Researcher: The target is an antirestriction protein from Marinobacter, possibly a single domain of it.

Target sequence: MVPRSKPEETPMTEQAIETPLICSRVSDEQRMNILPRYAGKHFMLLEGLIYKVMGEYSEAYQGGYWIMWELSNGAFYMAPGDRRETFPMTCAGNWYSGTMTADAAGVVACLVAFNRLAWHTREERFINLFYGLREWAAEHPEASEIFAAID

Starting minibinder sequence: MNEEYWKKQAEKLEKKMTKEQIEEAKKLLKELYKNSKAFKEAVKNGYSYYEAYLILLKVAKGEQ

A model of the two together, with the target as the first chain:
Amino acid sequence: MVPRSKPEETPMTEQAIETPLICSRVSDEQRMNILPRYAGKHFMLLEGLIYKVMGEYSEAYQGGYWIMWELSNGAFYMAPGDRRETFPMTCAGNWYSGTMTADAAGVVACLVAFNRLAWHTREERFINLFYGLREWAAEHPEASEIFAAID
Amino acid sequence: MNEEYWKKQAEKLEKKMTKEQIEEAKKLLKELYKNSKAFKEAVKNGYSYYEAYLILLKVAKGEQ
Repeated sequence: MVPRSKPEETPMTEQAIETPLICSRVSDEQRMNILPRYAGKHFMLLEGLIYKVMGEYSEAYQGGYWIMWELSNGAFYMAPGDRRETFPMTCAGNWYSGTMTADAAGVVACLVAFNRLAWHTREERFINLFYGLREWAAEHPEASEIFAAID
Repeated sequence: MNEEYWKKQAEKLEKKMTKEQIEEAKKLLKELYKNSKAFKEAVKNGYSYYEAYLILLKVAKGEQ
């Protein structure tokens, strides 16, 4: 019989909800591997879509270098890395208007792109990327703005 | 051979797009060329310029 031992194993196997997400910057040496790793054959489509979405959300976006980040839950994202510290962000579809750091803007752009690719490709990997990044967004200092923008 | 095929496909799609959409696709391609190490590596290994352009035309057109 197992009545007493089962309750303990359940808490042990579930891990505490406080399992911290770790966000690690992708090195310059590894940048060429990140998008193919996470997006497979769709890596160019994903990168193009991220840039397009950023331009849709911010009239101030004019291209540039993007920092890539890996998350310990198996997701990733990228964000503008130039000297512009904040971006005005708008989404006509939900009437969002506000200002975000480049990092938060990158989270928004990637969440939108992952969602669009999930619908376009029907591939589970983009669903998993979306929810993995959403988990990070919930811990982000700008979570309120991020979730308002993607609503 | 493959380059000619992709060029024709891109030209066909351009005819169904606005000037604004085409300019956006060219801007996105320039961004990829400048900023994407994955794209640069793919081109170095023989990935077609026009295949990349076609992908970005589709991005710019949206899934309308």

Modeller: All the structures and binding effects we discuss come from computation, not from measurement.

Researcher: What does L28F+E63R do to the binder?

Modeller: The modelled interaction gets weaker. In the parent sequence, the best design so far, L28 on the second helix rests against the target's Y51 and K52, while E63 in the tail touches the target's H120. The variant has no reliable placement, so its contacts are unknown. A bulkier ring and a reversed charge arrive together, and either could be responsible.

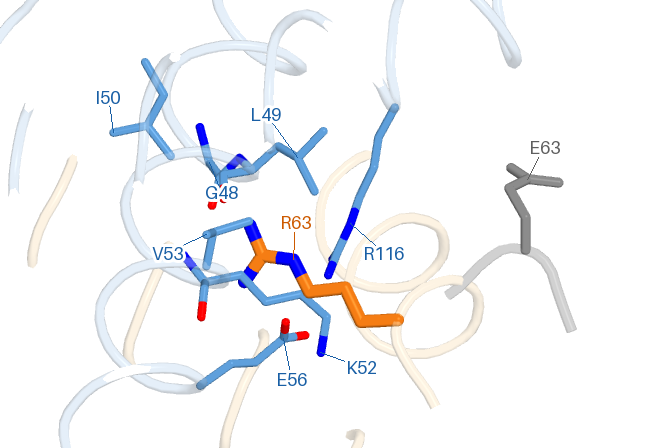
E63R, with the variant overlaid on the parent's pose near the target's K52, E56 and R116; the old side chain is gray, the new one orange and target residues blue. In every panel, a dashed line is a polar contact in that particular model; the discussion ignores those that don't recur across predictions.

Researcher: How about E31I, also on the binder's second helix?

Modeller: It weakens the modelled interaction. E31 lies against the target's Y51 and Y61 and forms a hydrogen bond with Y61. Isoleucine could offer nonpolar surface to those rings, but its side chain cannot hydrogen-bond. Losing that polar link is a plausible cause, though the variant's pose is too uncertain to confirm it.

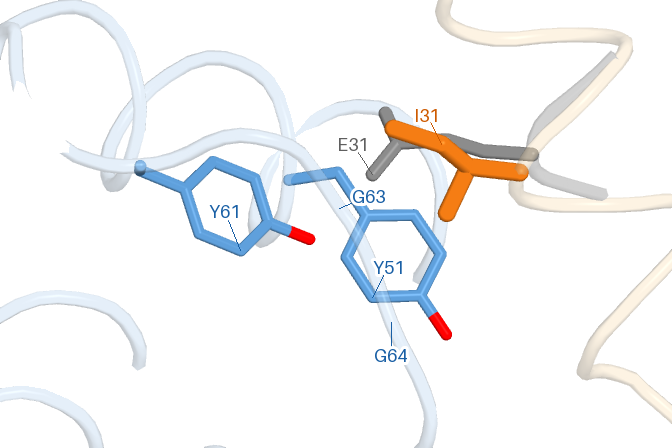
E31I beside the target's Y51, Y61, G63 and G64.

Researcher: What happens with L28K+I55Q?

Modeller: The modelled interaction is weaker, and no dependable pose emerges. Both substitutions replace a hydrophobic contact residue with a polar one: L28 meets the target's Y51 and K52, and I55, on the fourth helix, meets its L45. A lysine might also repel the target's K52. The pair doesn't tell us which change matters more.

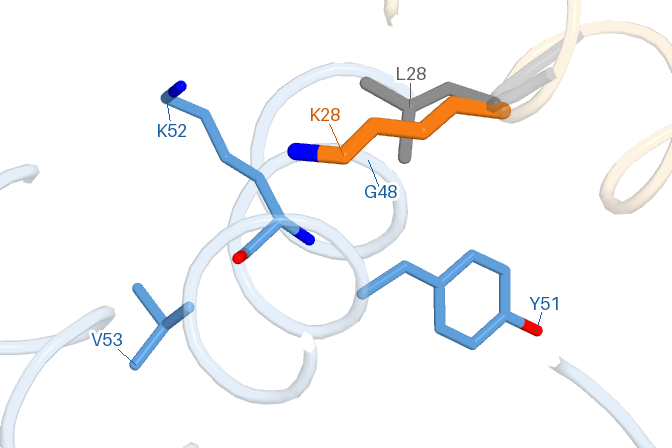
L28K, overlaid on the parent's pose, with the target's G48, Y51 and K52.

Researcher: And N35I?

Modeller: That gives a weaker modelled interaction. N35, at the end of the binder's second helix, hydrogen-bonds to the backbone of G64 in a target loop. I can't place the variant with confidence, but isoleucine has no amide to make that bond, so this edge of the site may suit a polar side chain better.

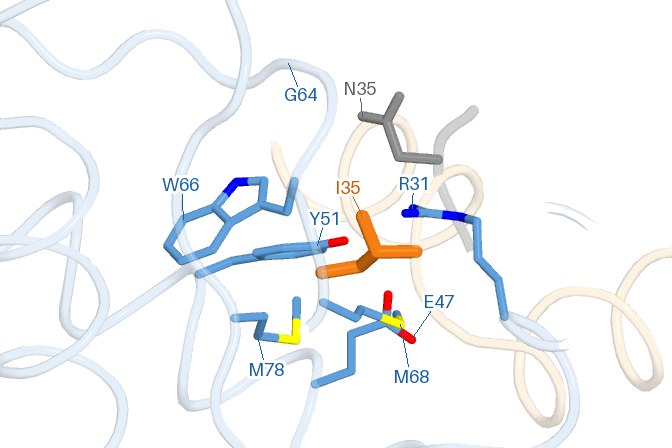
N35I, overlaid on the parent's pose, near the target's R31, Y51, G64 and W66.

Researcher: L32V keeps a hydrophobic residue but shortens it. What follows?

Modeller: The modelled interaction weakens. The binder's L32 nestles against M44 and E47 on a target helix. Valine has less reach and is less favorable in a helix, so I suspect a poorer fit, although the prediction doesn't settle where the variant sits.

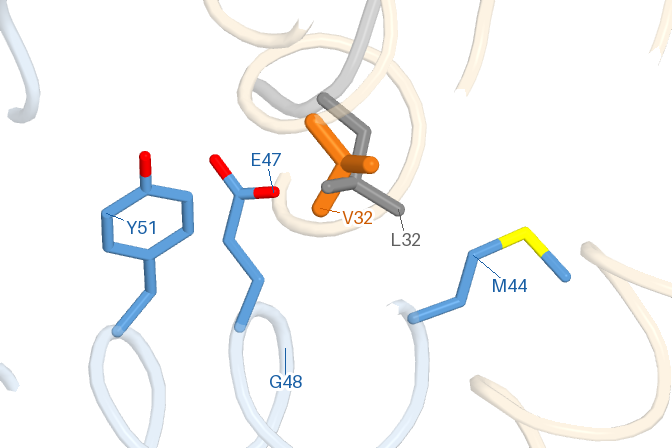
L32V next to the target's M44, E47, G48 and Y51.

Researcher: What about a larger residue there, L32Y?

Modeller: Again the modelled interaction gets weaker, with no trustworthy pose. Tyrosine brings a rigid ring and a hydroxyl to the spot where leucine meets the target's M44 and E47. Since a smaller and a larger side chain both lose ground, I infer that leucine's particular size and shape suit this space.

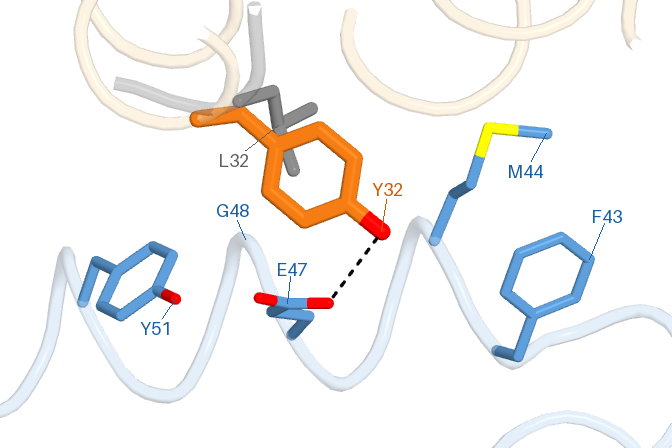
L32Y among the target's F43, M44, E47 and Y51.

Researcher: How does the binder's Y47H fare?

Modeller: Its modelled interaction is weaker. Y47 sits in the loop between the third and fourth helices and leans on the target's M44, as do the binder's L32, F39 and A52. Histidine is smaller and more polar, and may cover that methionine less well. That reasoning rests on the parent, since the variant's position is unresolved.

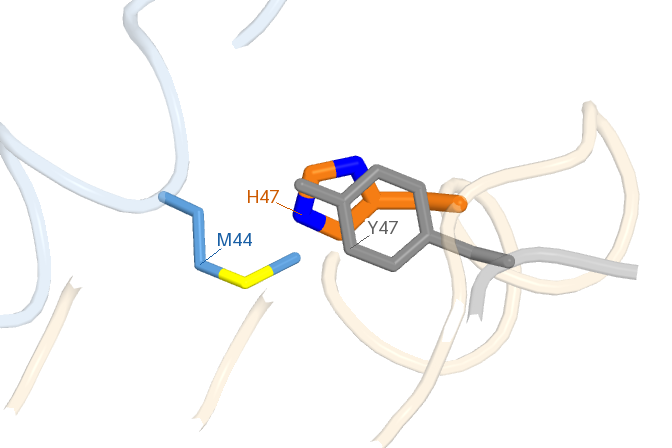
Y47H, overlaid on the parent's pose, beside the target's M44.

Researcher: What does I55N do by itself?

Modeller: It makes the modelled interaction weaker and leaves the docking uncertain. The binder's I55 touches the target's L45, a hydrocarbon side chain with nothing to offer an amide. Asparagine probably gives up useful hydrophobic packing. The same could apply to the earlier glutamine, but here the substitution is isolated.

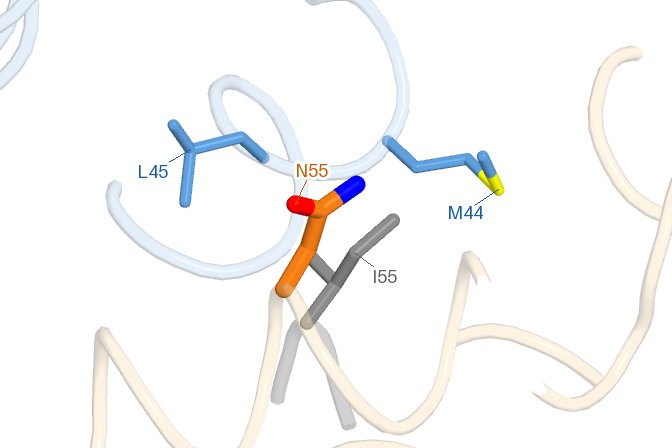
I55N facing the target's M44 and L45.

Researcher: And E63S, in the binder's tail?

Modeller: A weaker modelled interaction results, without a reliable pose. E63 rests on the target's H120, and serine may be too short to do so. Both serine and the earlier arginine also remove a negative charge, but this one contact doesn't reveal whether charge or shape matters.

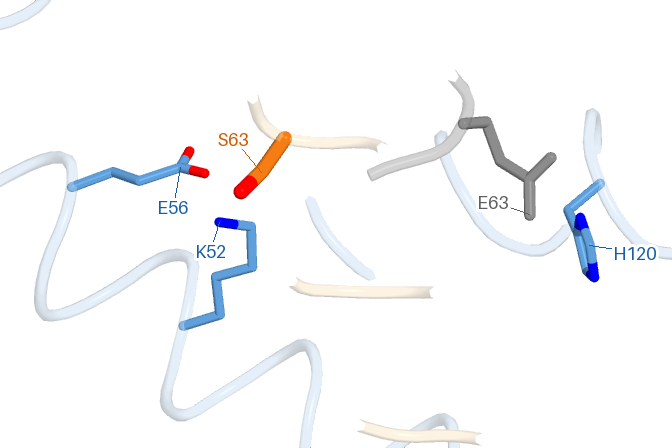
E63S, overlaid on the parent's pose, with the target's K52, E56 and H120.

Researcher: What comes of E24Y?

Modeller: The modelled interaction gets weaker. E24, on the binder's second helix, makes a salt bridge with the target's K52. Tyrosine can lie along a lysine but has no negative charge to pair with it. The missing bridge is the likely explanation, though the variant's own contacts can't be established.

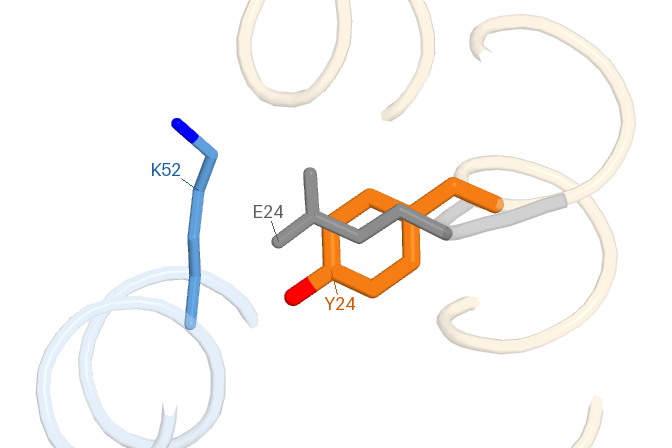
E24Y near the target's K52.

Researcher: What about K34Q?

Modeller: The modelled interaction gets stronger. Position 34 is on the binder's second helix, and neither lysine nor glutamine has a lasting contact with the target, so the contacts don't explain the gain. Removing a positive charge might act indirectly. K34Q joins the parent sequence.

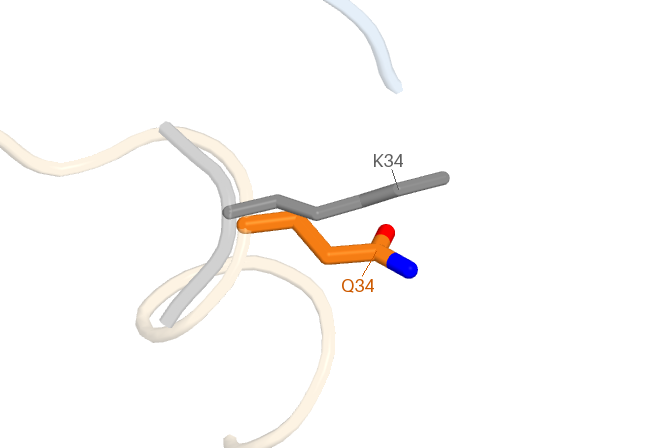
K34Q, with no target residue close enough to be drawn.

Researcher: On that parent, how does L28M+A38L turn out?

Modeller: The modelled interaction becomes much weaker, and the binder has no convincing placement. A38, on the third helix, tucks against the target's M32, P36 and F43, where leucine could be too bulky. But methionine also replaces the leucine against the target's Y51 and K52, so I can't assign the loss to either alone. The parent stays as it is.

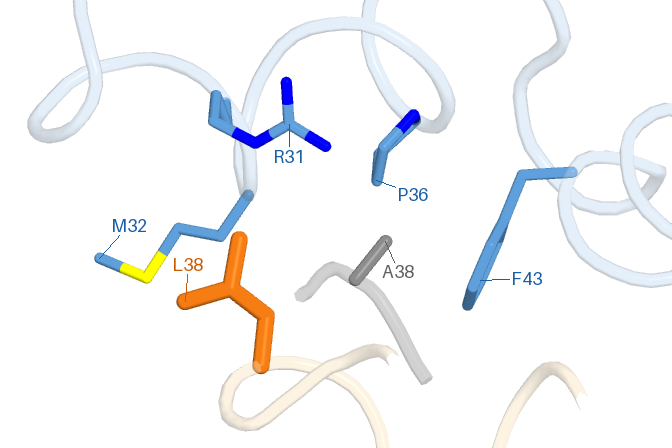
A38L, overlaid on the parent's pose, among the target's R31, M32, P36 and F43.

Researcher: K37P puts a proline at the start of the binder's third helix. What is the effect?

Modeller: It makes the modelled interaction much stronger. Lysine lies against the target's R31 and M32, and proline keeps both contacts, so new partners don't account for it. Proline is often well suited to a helix's first turn and may hold this segment in shape. It also removes a positive charge beside the target's arginine. Either could contribute, and K37P is carried forward with K34Q.

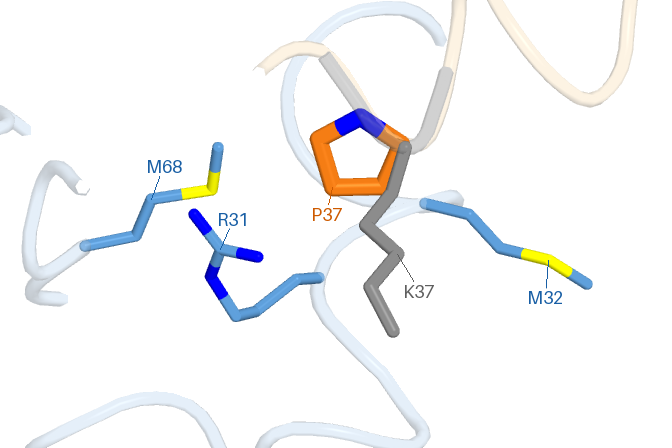
K37P against the target's R31, M32 and M68.

Researcher: What happens with E41W+I55V?

Modeller: The modelled interaction is far weaker. On the binder's third helix, E41 touches only the target's M32, while tryptophan reaches P36 and F43 too. Valine at 55 keeps the target's L45 and adds M44. The binder's A42 also picks up F43 and M44, and its K44 picks up M32.

However, the binder's L32 and F39 both lose the target's M44, and A38 loses P36. The interface appears to rearrange, with the new contacts failing to make up for the old. Neither substitution can be blamed separately, and neither is kept.

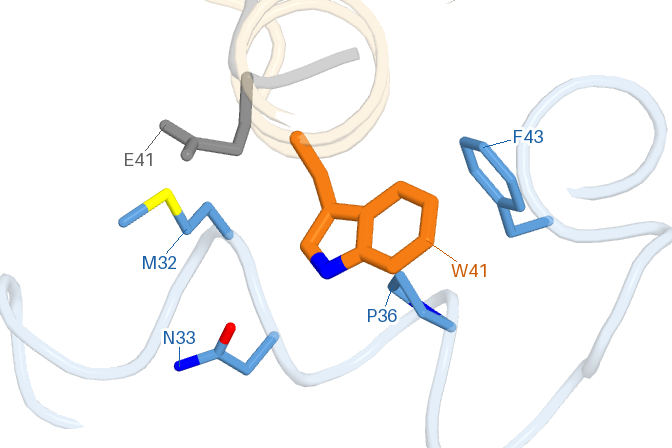
E41W by the target's M32, P36 and F43.

Researcher: And F39R, on that same third helix?

Modeller: Here the modelled interaction weakens sharply. Phenylalanine presses on the target's M44, whereas arginine touches F43 and forms a salt bridge with E47. The binder's N35 leaves the target's G64 and hydrogen-bonds to R31 and Y51, while the binder's L32 loses E47 and Y51. I infer that the added polar bonds don't repay the loss of aromatic packing on M44 and the disturbance nearby.

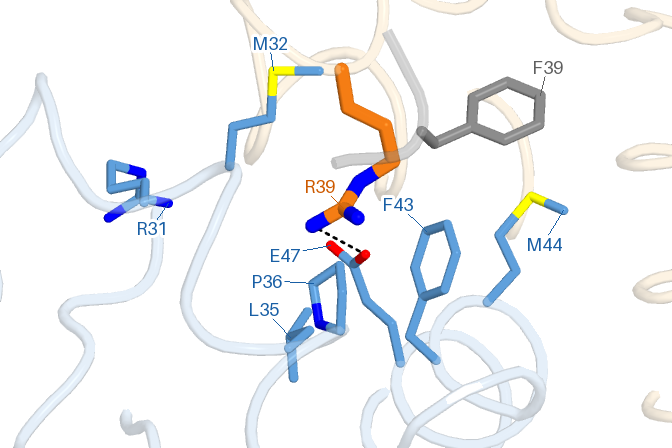
F39R near the target's F43, M44 and E47.

Researcher: What does K16E+G62I do?

Modeller: It strengthens the modelled interaction. Position 16, on the binder's first helix, has no persistent target contact before or after. G62 in the tail has none either, but isoleucine there meets the target's L49, R116 and H120, and the binder's V59 gains L45 and G48.

There are possible costs: the binder's E24 comes close to the like-charged target E56, its A52 loses M44, and its Q64 loses H120. The new hydrophobic packing is an appealing explanation for the gain, but it isn't separated from the charge reversal at 16. Both substitutions are kept.

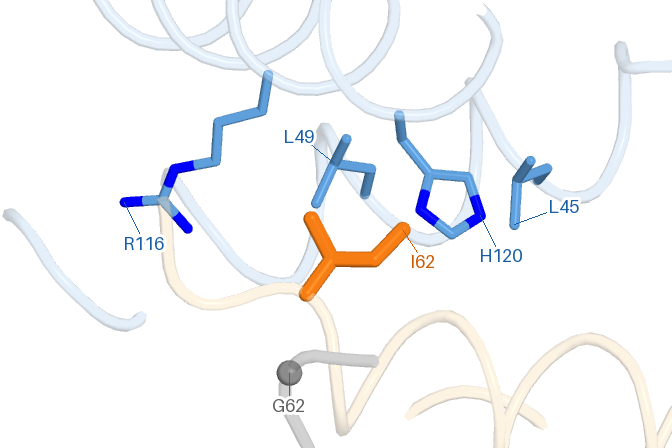
G62I alongside the target's L45, L49, R116 and H120.

Researcher: Which design comes out best overall?

Modeller: The one from this round, carrying K16E+K34Q+K37P+G62I. Its modelled interaction is much stronger than the starting design's, and its interface is predicted with confidence.

Final sequence: MNEEYWKKQAEKLEKEMTKEQIEEAKKLLKELYQNSPAFKEAVKNGYSYYEAYLILLKVAKIEQ

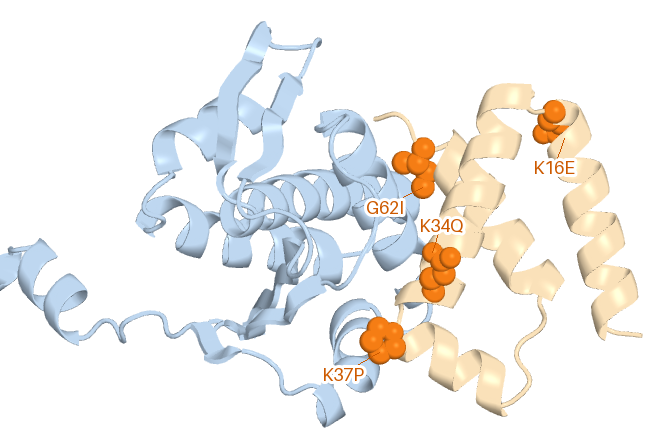
The whole final complex, with the target pale blue, the binder pale orange and side chains that differ from the start as orange spheres.

Researcher: So what does this target want from a binder?

Modeller: The predictions favor hydrophobic cover over the target helix bearing M44, L45 and L49. The binder's L32, F39, Y47 and I55 gather around M44, with I55 and V59 covering L45. L28 rests on the target's Y51 and K52, and I62 extends the packing to L49, R116 and H120, though substitutions at those two positions only appear in pairs.

By the target's R31 and M32, the predictions favor proline at binder position 37, followed by a small A38, whose case is less certain. Around the edges they favor polar residues: the binder's E24 pairs with K52, E31 hydrogen-bonds to Y61, N35 sits against G64, and E63 lies by R116, bonding through a backbone group. S36 hydrogen-bonds to the target's E47, but no round varies it. Away from the contacts, glutamine is preferred to lysine at 34.

The predictions argue against putting more polar or charged side chains at binder positions 39, 47 and 55, shrinking or enlarging L32, shortening E63 to serine, or swapping the edge hydrogen bonds and salt bridge for hydrophobic bulk. Added contacts are also best avoided when they displace the packing around the target's M44.